Designing a minibinder against a Sulfurovum thioredoxin family protein

The target is a thioredoxin family protein from Sulfurovum, or possibly one domain of it.

Target sequence: MKLFLISILFIGTLFATDAKEAAEKLDVESNFATALKKARSEKKMLVMVIVKKGCRWCDKMVYGTLVEPEVKEALKNYVTLIVDKDDAYPNVFKEDFFPSIFYIDQNSQKNVYENVGYIGKKCFLNDLRESLKTRDELFR

Starting binder, a helical miniprotein of 64 residues: QQERKQEVLKLIEEFMEKFKGNPKAASALKKFYRRVKNQKDPDEEEFEEDMEFFEDLIKEIEQQ

Folding the sequences together gives this model.
Amino acid sequence: MKLFLISILFIGTLFATDAKEAAEKLDVESNFATALKKARSEKKMLVMVIVKKGCRWCDKMVYGTLVEPEVKEALKNYVTLIVDKDDAYPNVFKEDFFPSIFYIDQNSQKNVYENVGYIGKKCFLNDLRESLKTRDELFR
Amino acid sequence: QQERKQEVLKLIEEFMEKFKGNPKAASALKKFYRRVKNQKDPDEEEFEEDMEFFEDLIKEIEQQ
Repeated sequence: MKLFLISILFIGTLFATDAKEAAEKLDVESNFATALKKARSEKKMLVMVIVKKGCRWCDKMVYGTLVEPEVKEALKNYVTLIVDKDDAYPNVFKEDFFPSIFYIDQNSQKNVYENVGYIGKKCFLNDLRESLKTRDELFR
Repeated sequence: QQERKQEVLKLIEEFMEKFKGNPKAASALKKFYRRVKNQKDPDEEEFEEDMEFFEDLIKEIEQQ
């Protein structure tokens, strides 16, 4: 019944992506300026995942691929940032389709790779490796 | 399969031409095209998810 019916219904409505909640659950950044400072200080690339509310592919990316143990381990070598499309970040990264993912050199603030949509674990791990390799070749 | 991949790439190209007047849509389709072209040995689930995302992307572009 009854008391738990409300809980079940709200679980169904919690599929709307909230960037700040996702960042908290994943223990990653949610503010671009802060994340960039951390990335520069730690000498790590910035990986920015841009989401919007009501985006099922954003939910699948954030709560699927990004929670995988192998992905979380690989991301220790990066500063990861999850923002809502309407949060404050440079206009050059503004997109209309989500999720959008940018792999950014922390020193120049230029992206070396970008993707759109849900990306499974295997492909995402490859994107991380190739982006770091590209950053090192371009910005030694 | 390779033949299926080529059919999908051609379909994406058709939509890239259709929406070339919308820079954000064209950019998103170009990123998706690159992903499909460069993807190595996607399993059936990965392929189906990509096709479902592609359908949703087109619907969203058309709603703009």

The site on the target includes the aromatic residues Trp57, Phe97 and Tyr118, and a strand running from Tyr113 to Val116. Acidic Glu95, Asp96 and Glu114 form one charged patch, and basic Lys52, Arg56 and Lys60 form another. The binder faces this surface with its second and third helices and the loop between them. All structures and binding effects here, however plausible, are computed rather than measured.

Each variant is made from the baseline, the best design so far, and compared with it. Residues belong to the binder unless marked as the target's.

With Glu49Asp + Glu52Gly, the modelled interface improves. In helix 3, the shorter Asp49 keeps the salt bridge to target Lys60 and the contact with target Tyr118, and now also rests against target Trp57. Gly52 gives up a salt bridge to target Arg56, while Asp56 gains packing against target Trp57. Smaller side chains may let the helix settle closer, though neither edit can be credited alone. Both are carried into the new baseline.

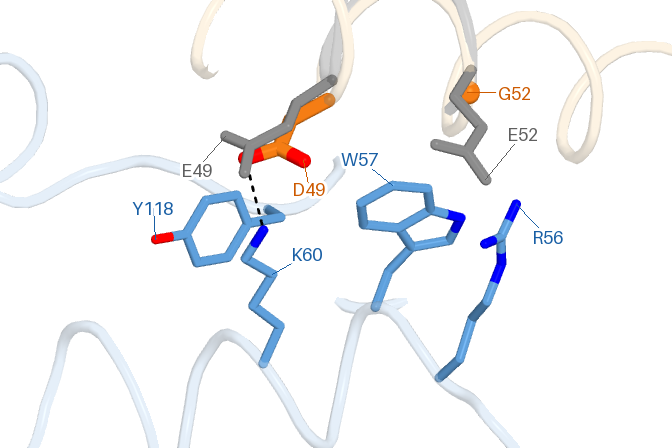
Glu49Asp + Glu52Gly near target Arg56, Trp57, Lys60 and Tyr118, with old side chains gray, new ones orange and target residues blue. In every panel, a dashed line is a polar contact in that particular model; a bond that most other predictions lack is treated as absent in the text.

Lys10Arg + Arg35Thr is predicted to be harmful. Position 10, in helix 1, has no stable target contact with either side chain. In helix 2, Arg35 hydrogen-bonds to the backbone of target Val116 and Tyr118, whereas Thr35 keeps only the Val116 bond. Contacts elsewhere are both gained and lost, so the cause is unclear. The baseline stays.

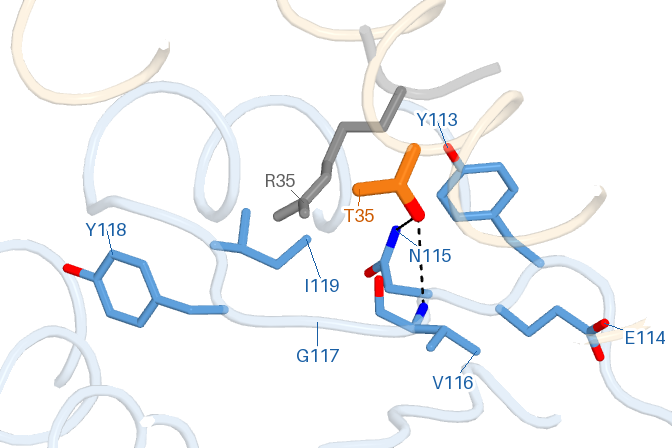
Arg35Thr beside the target stretch from Tyr113 to Ile119.

Lys24Leu + Ala25Arg + Lys31Tyr + Arg34Ile, all in helix 2, is expected to hurt badly. The variant cannot be placed reliably on the target, so only the old contacts offer clues. Lys31 forms salt bridges with target Glu95 and Glu114, and Lys24 and Arg34 hydrogen-bond to the target backbone. Stripping positive charge from beside the acidic patch is a plausible cause.

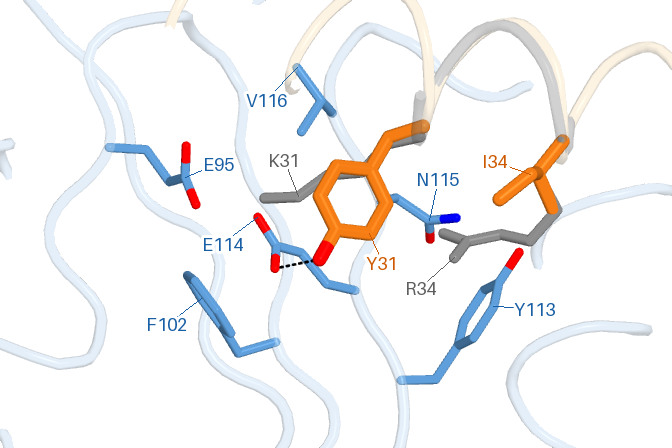
Lys31Tyr and Arg34Ile with target Glu95, Tyr113, Glu114 and Val116.

Under Lys24Glu + Ala28Ile + Glu45Gly + Ile61Phe, the modelled interface deteriorates sharply. Glu24 puts a negative charge next to target Asp96, and Gly45 forfeits a salt bridge to target Lys60. Phe61 meets target Phe97 as isoleucine does. Ile28 touches target Phe97 and Val116, but its neighbours in helix 2 lose packing, which suggests that its branched side chain props the helix away.

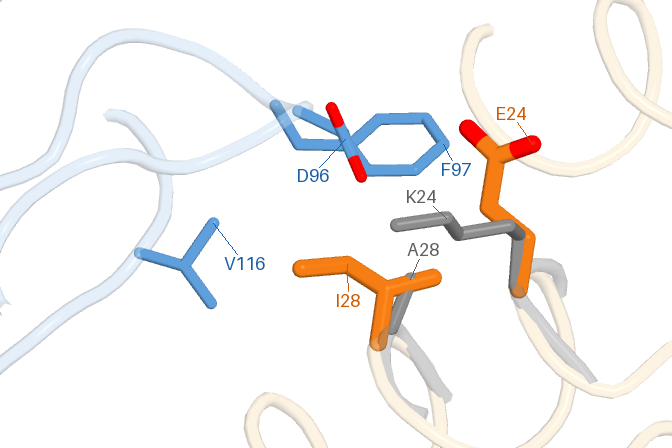
Lys24Glu and Ala28Ile near target Asp96, Phe97 and Val116, with the old binder laid onto the new pose.

Arg34Ala + Asp49Glu + Asp56Glu + Glu60Pro is predicted to be very harmful, and no trustworthy binding mode emerges. In the baseline, Asp49, Asp56 and Glu60 pair with target Lys60, Arg56 and Lys52, respectively. Proline removes one of these charges and, lacking a backbone NH, may disrupt helix 3. Ala34 also removes a side chain that reaches the target strand.

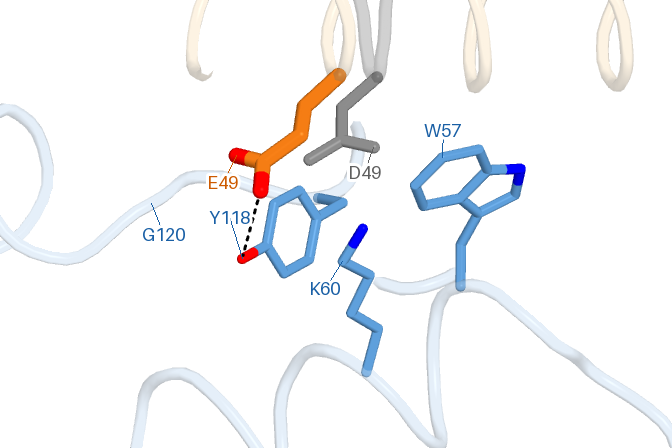
Asp49Glu with target Trp57, Lys60, Tyr118 and Gly120.

Ser27Arg + Ala28Gly + Arg35Thr + Leu57Met is expected to help. Ser27 has no lasting target contact, but Arg27 reaches target Glu95 in a salt bridge. Gly28 only grazes target Phe97 and Val116, while Phe32 now meets that valine and Asn38 hydrogen-bonds to target Tyr113. Met57 takes over leucine's contact with target Phe97, and Thr35 keeps the bond to the target Val116 backbone.

Added charge pairing and a closer fit of helix 2 could explain the gain. Arg35Thr also appears in the harmful pair above, so its own effect is unresolved. All four edits join the baseline.

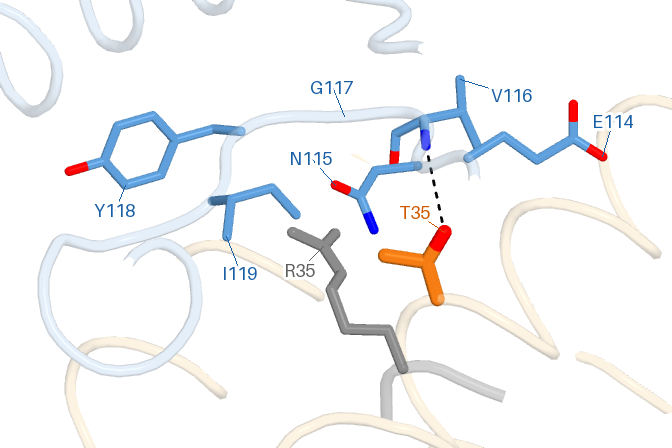
Arg35Thr beside the target stretch from Glu114 to Ile119.

Asp41Gln + Met57Gly makes the modelled interface deteriorate severely. In the loop, Asp41 has a backbone hydrogen bond with target Lys122, which Gln41 only brushes. Gly57 has no side chain to cover target Phe97, and Glu60 loses its hold on that ring too. The loss of nonpolar packing probably matters, although the loop edit may contribute.

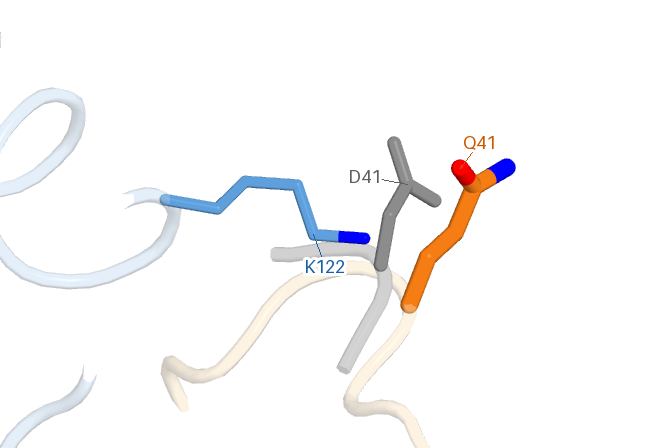
Asp41Gln next to target Lys122.

Lys37Arg + Gln39Met is predicted to be harmless, with no clear gain. Neither residue at position 37 of helix 2 engages the target consistently. In the loop, Met39 lies against target Cys123 just as Gln39 does, so this contact does not seem to need an amide. The baseline is kept.

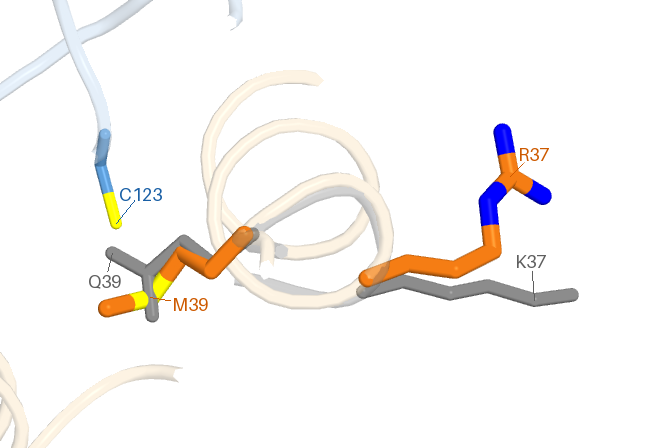
Gln39Met and Lys37Arg, shown with target Cys123.

Lys24Arg + Phe32Trp + Thr35Val + Glu60Trp is expected to hurt greatly, and its position on the target is uncertain. Valine lacks the hydroxyl of Thr35, the residue bonded to the target Val116 backbone. Trp60 cannot replace the salt bridge to target Lys52, and Trp32 may crowd target Val116. Arg24 at least preserves the charge that faces target Asp96.

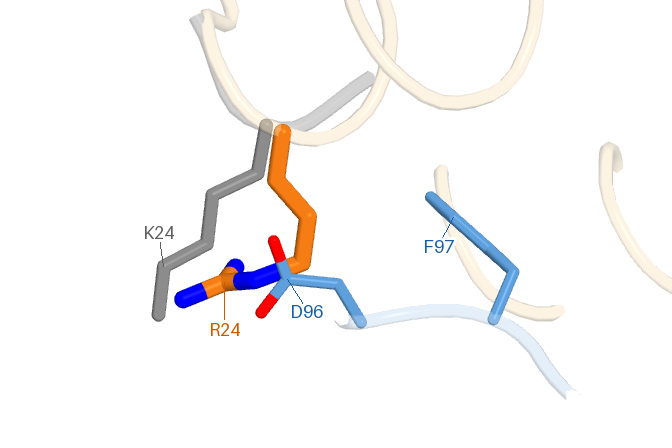
Lys24Arg near target Asp96 and Phe97, with the variant laid onto the earlier design's pose.

For Asp41Trp + Gly52Val + Asp56Ala + Glu60Asp, the modelled interface deteriorates markedly. Ala56 loses the salt bridge to target Arg56 and the hydrogen bond to target Trp57. Asp60 takes over both, abandoning target Lys52 and Phe97. Val52 finds no regular partner, Trp41 meets target Cys123 instead of Lys122, and Asp49 leaves target Trp57 and Tyr118. Helix 3 appears to slide along the site, so recovering a salt bridge need not recover the fit.

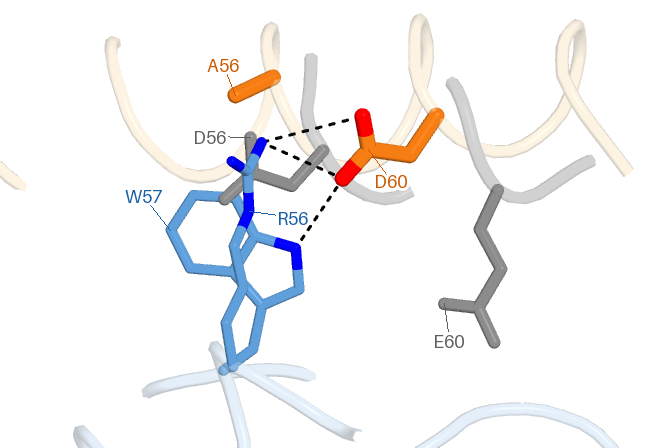
Glu60Asp and Asp56Ala near target Arg56 and Trp57, with the old binder laid onto the new pose.

Lys24Leu + Ala25Ile + Gln39Leu + Lys40Ser is expected to hurt. Leu24 loses the salt bridge to target Asp96, and Ile25 sits no more firmly against target Phe97 than alanine. In the loop, Leu39 and Ser40 retain the contacts with target Cys123 and Asn126, and Asp41 even gains a salt bridge to target Lys122. These mixed changes do not clearly explain the result.

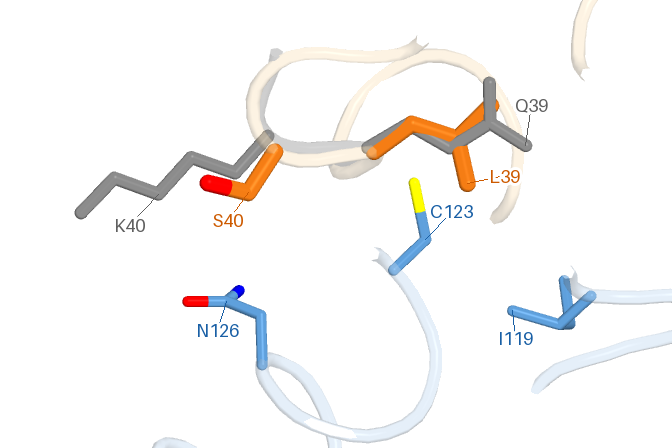
Lys40Ser and Gln39Leu with target Ile119, Cys123 and Asn126.

Phe32Pro + Asn38Asp + Glu46Arg + Asp49Ala is predicted to be strongly harmful, leaving no dependable model of the complex. Proline probably distorts helix 2 where Phe32 meets target Val116, and Asp38 alters the hydrogen-bond partner of target Tyr113. Ala49 cannot pair with target Lys60, while Arg46 brings positive charge to a position near target Lys122. Any of these could contribute.

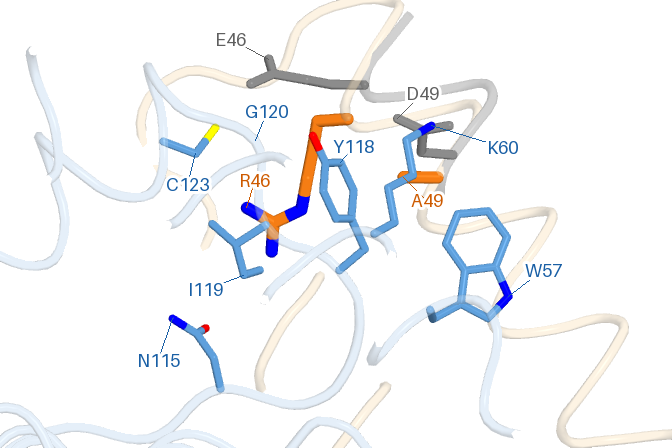
Asp49Ala and Glu46Arg with target Trp57, Lys60, Tyr118, Gly120 and Cys123.

With Ala25Tyr + Lys40Met + Gly52Ser + Asp56Arg, the modelled interface deteriorates greatly. Tyr25 and Ser52 remain only lightly in touch with the target, and Met40 keeps the contact with target Asn126. The clearest change is the charge reversal at position 56. Arginine still leans on target Trp57, but loses the hydrogen bond to it and the salt bridge to target Arg56, making it the likeliest cause.

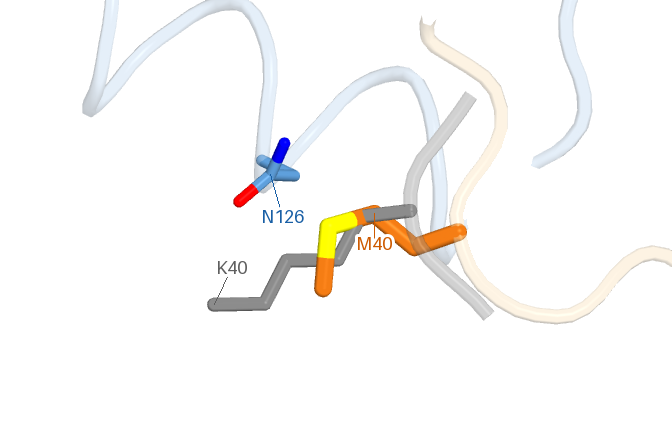
Lys40Met beside target Asn126.

Phe32Leu + Lys37Arg leaves the modelled interface about as good as before. Leu32 covers target Val116 in place of the phenyl ring, and Arg37 again finds no stable partner. A medium-sized nonpolar side chain seems sufficient at position 32, but the baseline is unchanged.

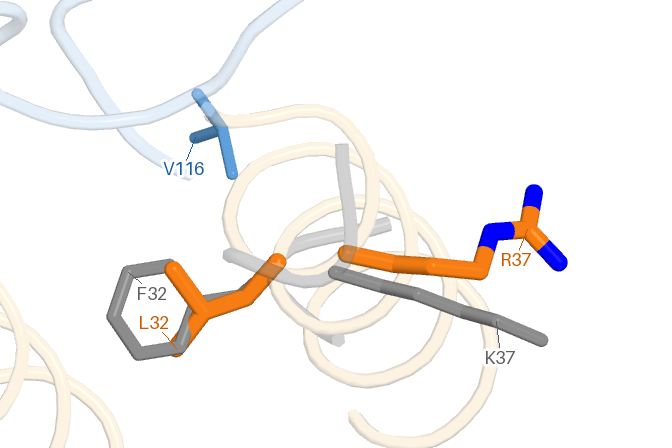
Phe32Leu and Lys37Arg, shown with target Val116.

Lys24Arg + Lys31Glu + Asp56Tyr + Ile61Tyr is expected to hurt severely. Arg24 keeps the salt bridge to target Asp96, and Tyr61 stays against target Phe97. Glu31, however, trades the salt bridges to target Glu95 and Glu114 for a like-charge approach to the latter. Tyr56 meets target Phe97 instead of bonding to target Arg56 and Trp57. Charge matching suffers at both patches, which probably accounts for the loss.

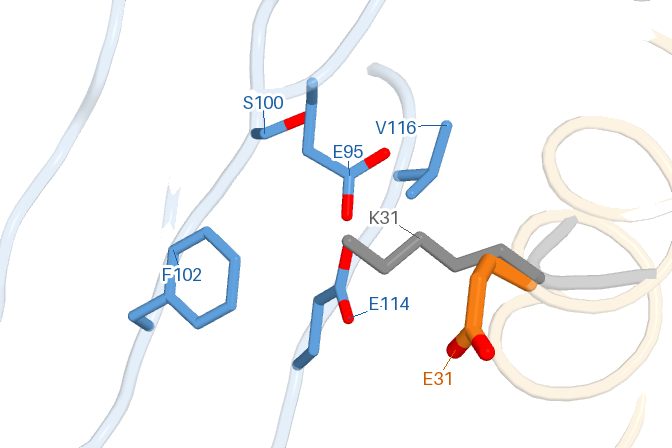
Lys31Glu with target Glu95, Phe102, Glu114 and Val116.

Lys24Ile + Ala25Gly is predicted to be harmless, though no better than the baseline, which stays. Ile24 gives up the salt bridge but nestles against target Asp96 and Phe97, while Gly25, like alanine, only skims that ring. The charge at position 24 thus seems dispensable, perhaps because packing compensates.

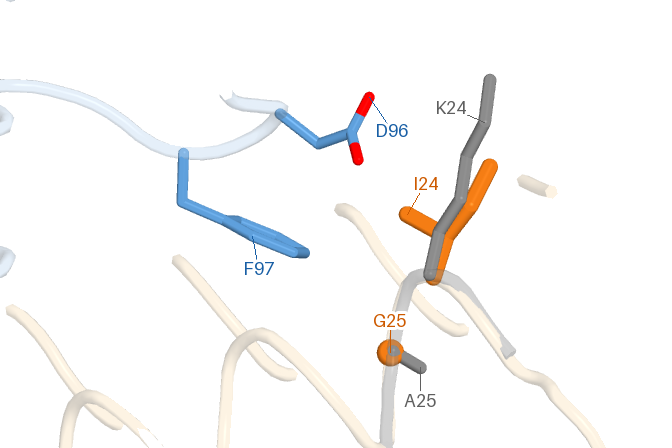
Lys24Ile + Ala25Gly near target Asp96 and Phe97.

Ala25Lys + Gly28Met is predicted to be very harmful. Lys25 makes no lasting target contact. Met28 presses against target Asp96 and Phe97, but Lys24 loses its packing against that aspartate and Glu60 loses its salt bridge to target Lys52. As with isoleucine earlier, bulk at position 28 seems to add local contact at the expense of the wider fit.

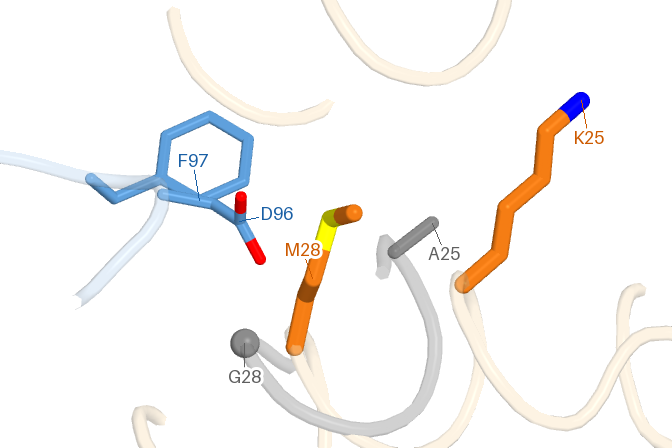
Gly28Met and Ala25Lys near target Asp96 and Phe97.

The best design overall carries Ser27Arg + Ala28Gly + Arg35Thr + Glu49Asp + Glu52Gly + Leu57Met. Its modelled interface improves on the starting one and is predicted with confidence.

Final sequence: QQERKQEVLKLIEEFMEKFKGNPKAARGLKKFYRTVKNQKDPDEEEFEDDMGFFEDMIKEIEQQ

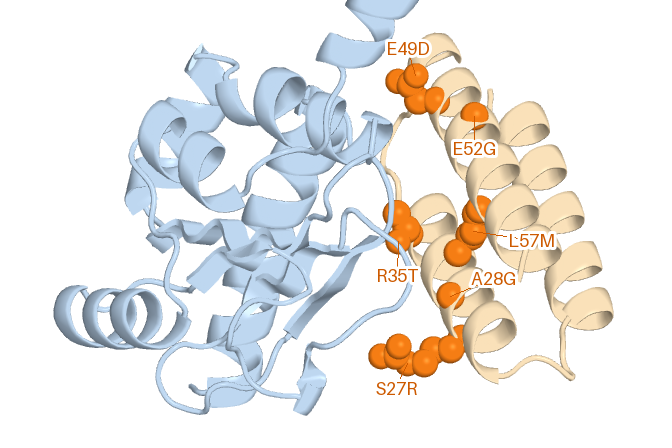
The whole final complex, with the target pale blue, the binder pale orange and side chains that differ from the start as orange spheres.

The predictions favor a binder that matches both charged patches and covers the nonpolar surface between them, although edits made in groups leave individual roles inferred. Helix 2 offers positive side chains at positions 27 and 31 to target Glu95 and Glu114. Helix 3 offers acids at 49, 56 and 60 to target Lys60, Arg56 and Lys52. Nonpolar Phe53, Met57 and Ile61 cover target Trp57, Val116 and Phe97. Phenylalanine or leucine suits position 32, and Thr35 and Asn38 supply hydrogen bonds to the target strand.

Glycine is favored at positions 28 and 52, while 37 and 39 tolerate some substitution, and 24 accepts isoleucine alongside Gly25. The predictions argue against bulk at 25 or 28, loss or reversal of charge at 31 or 56, removal of the side chain at 57, and proline in either binding helix.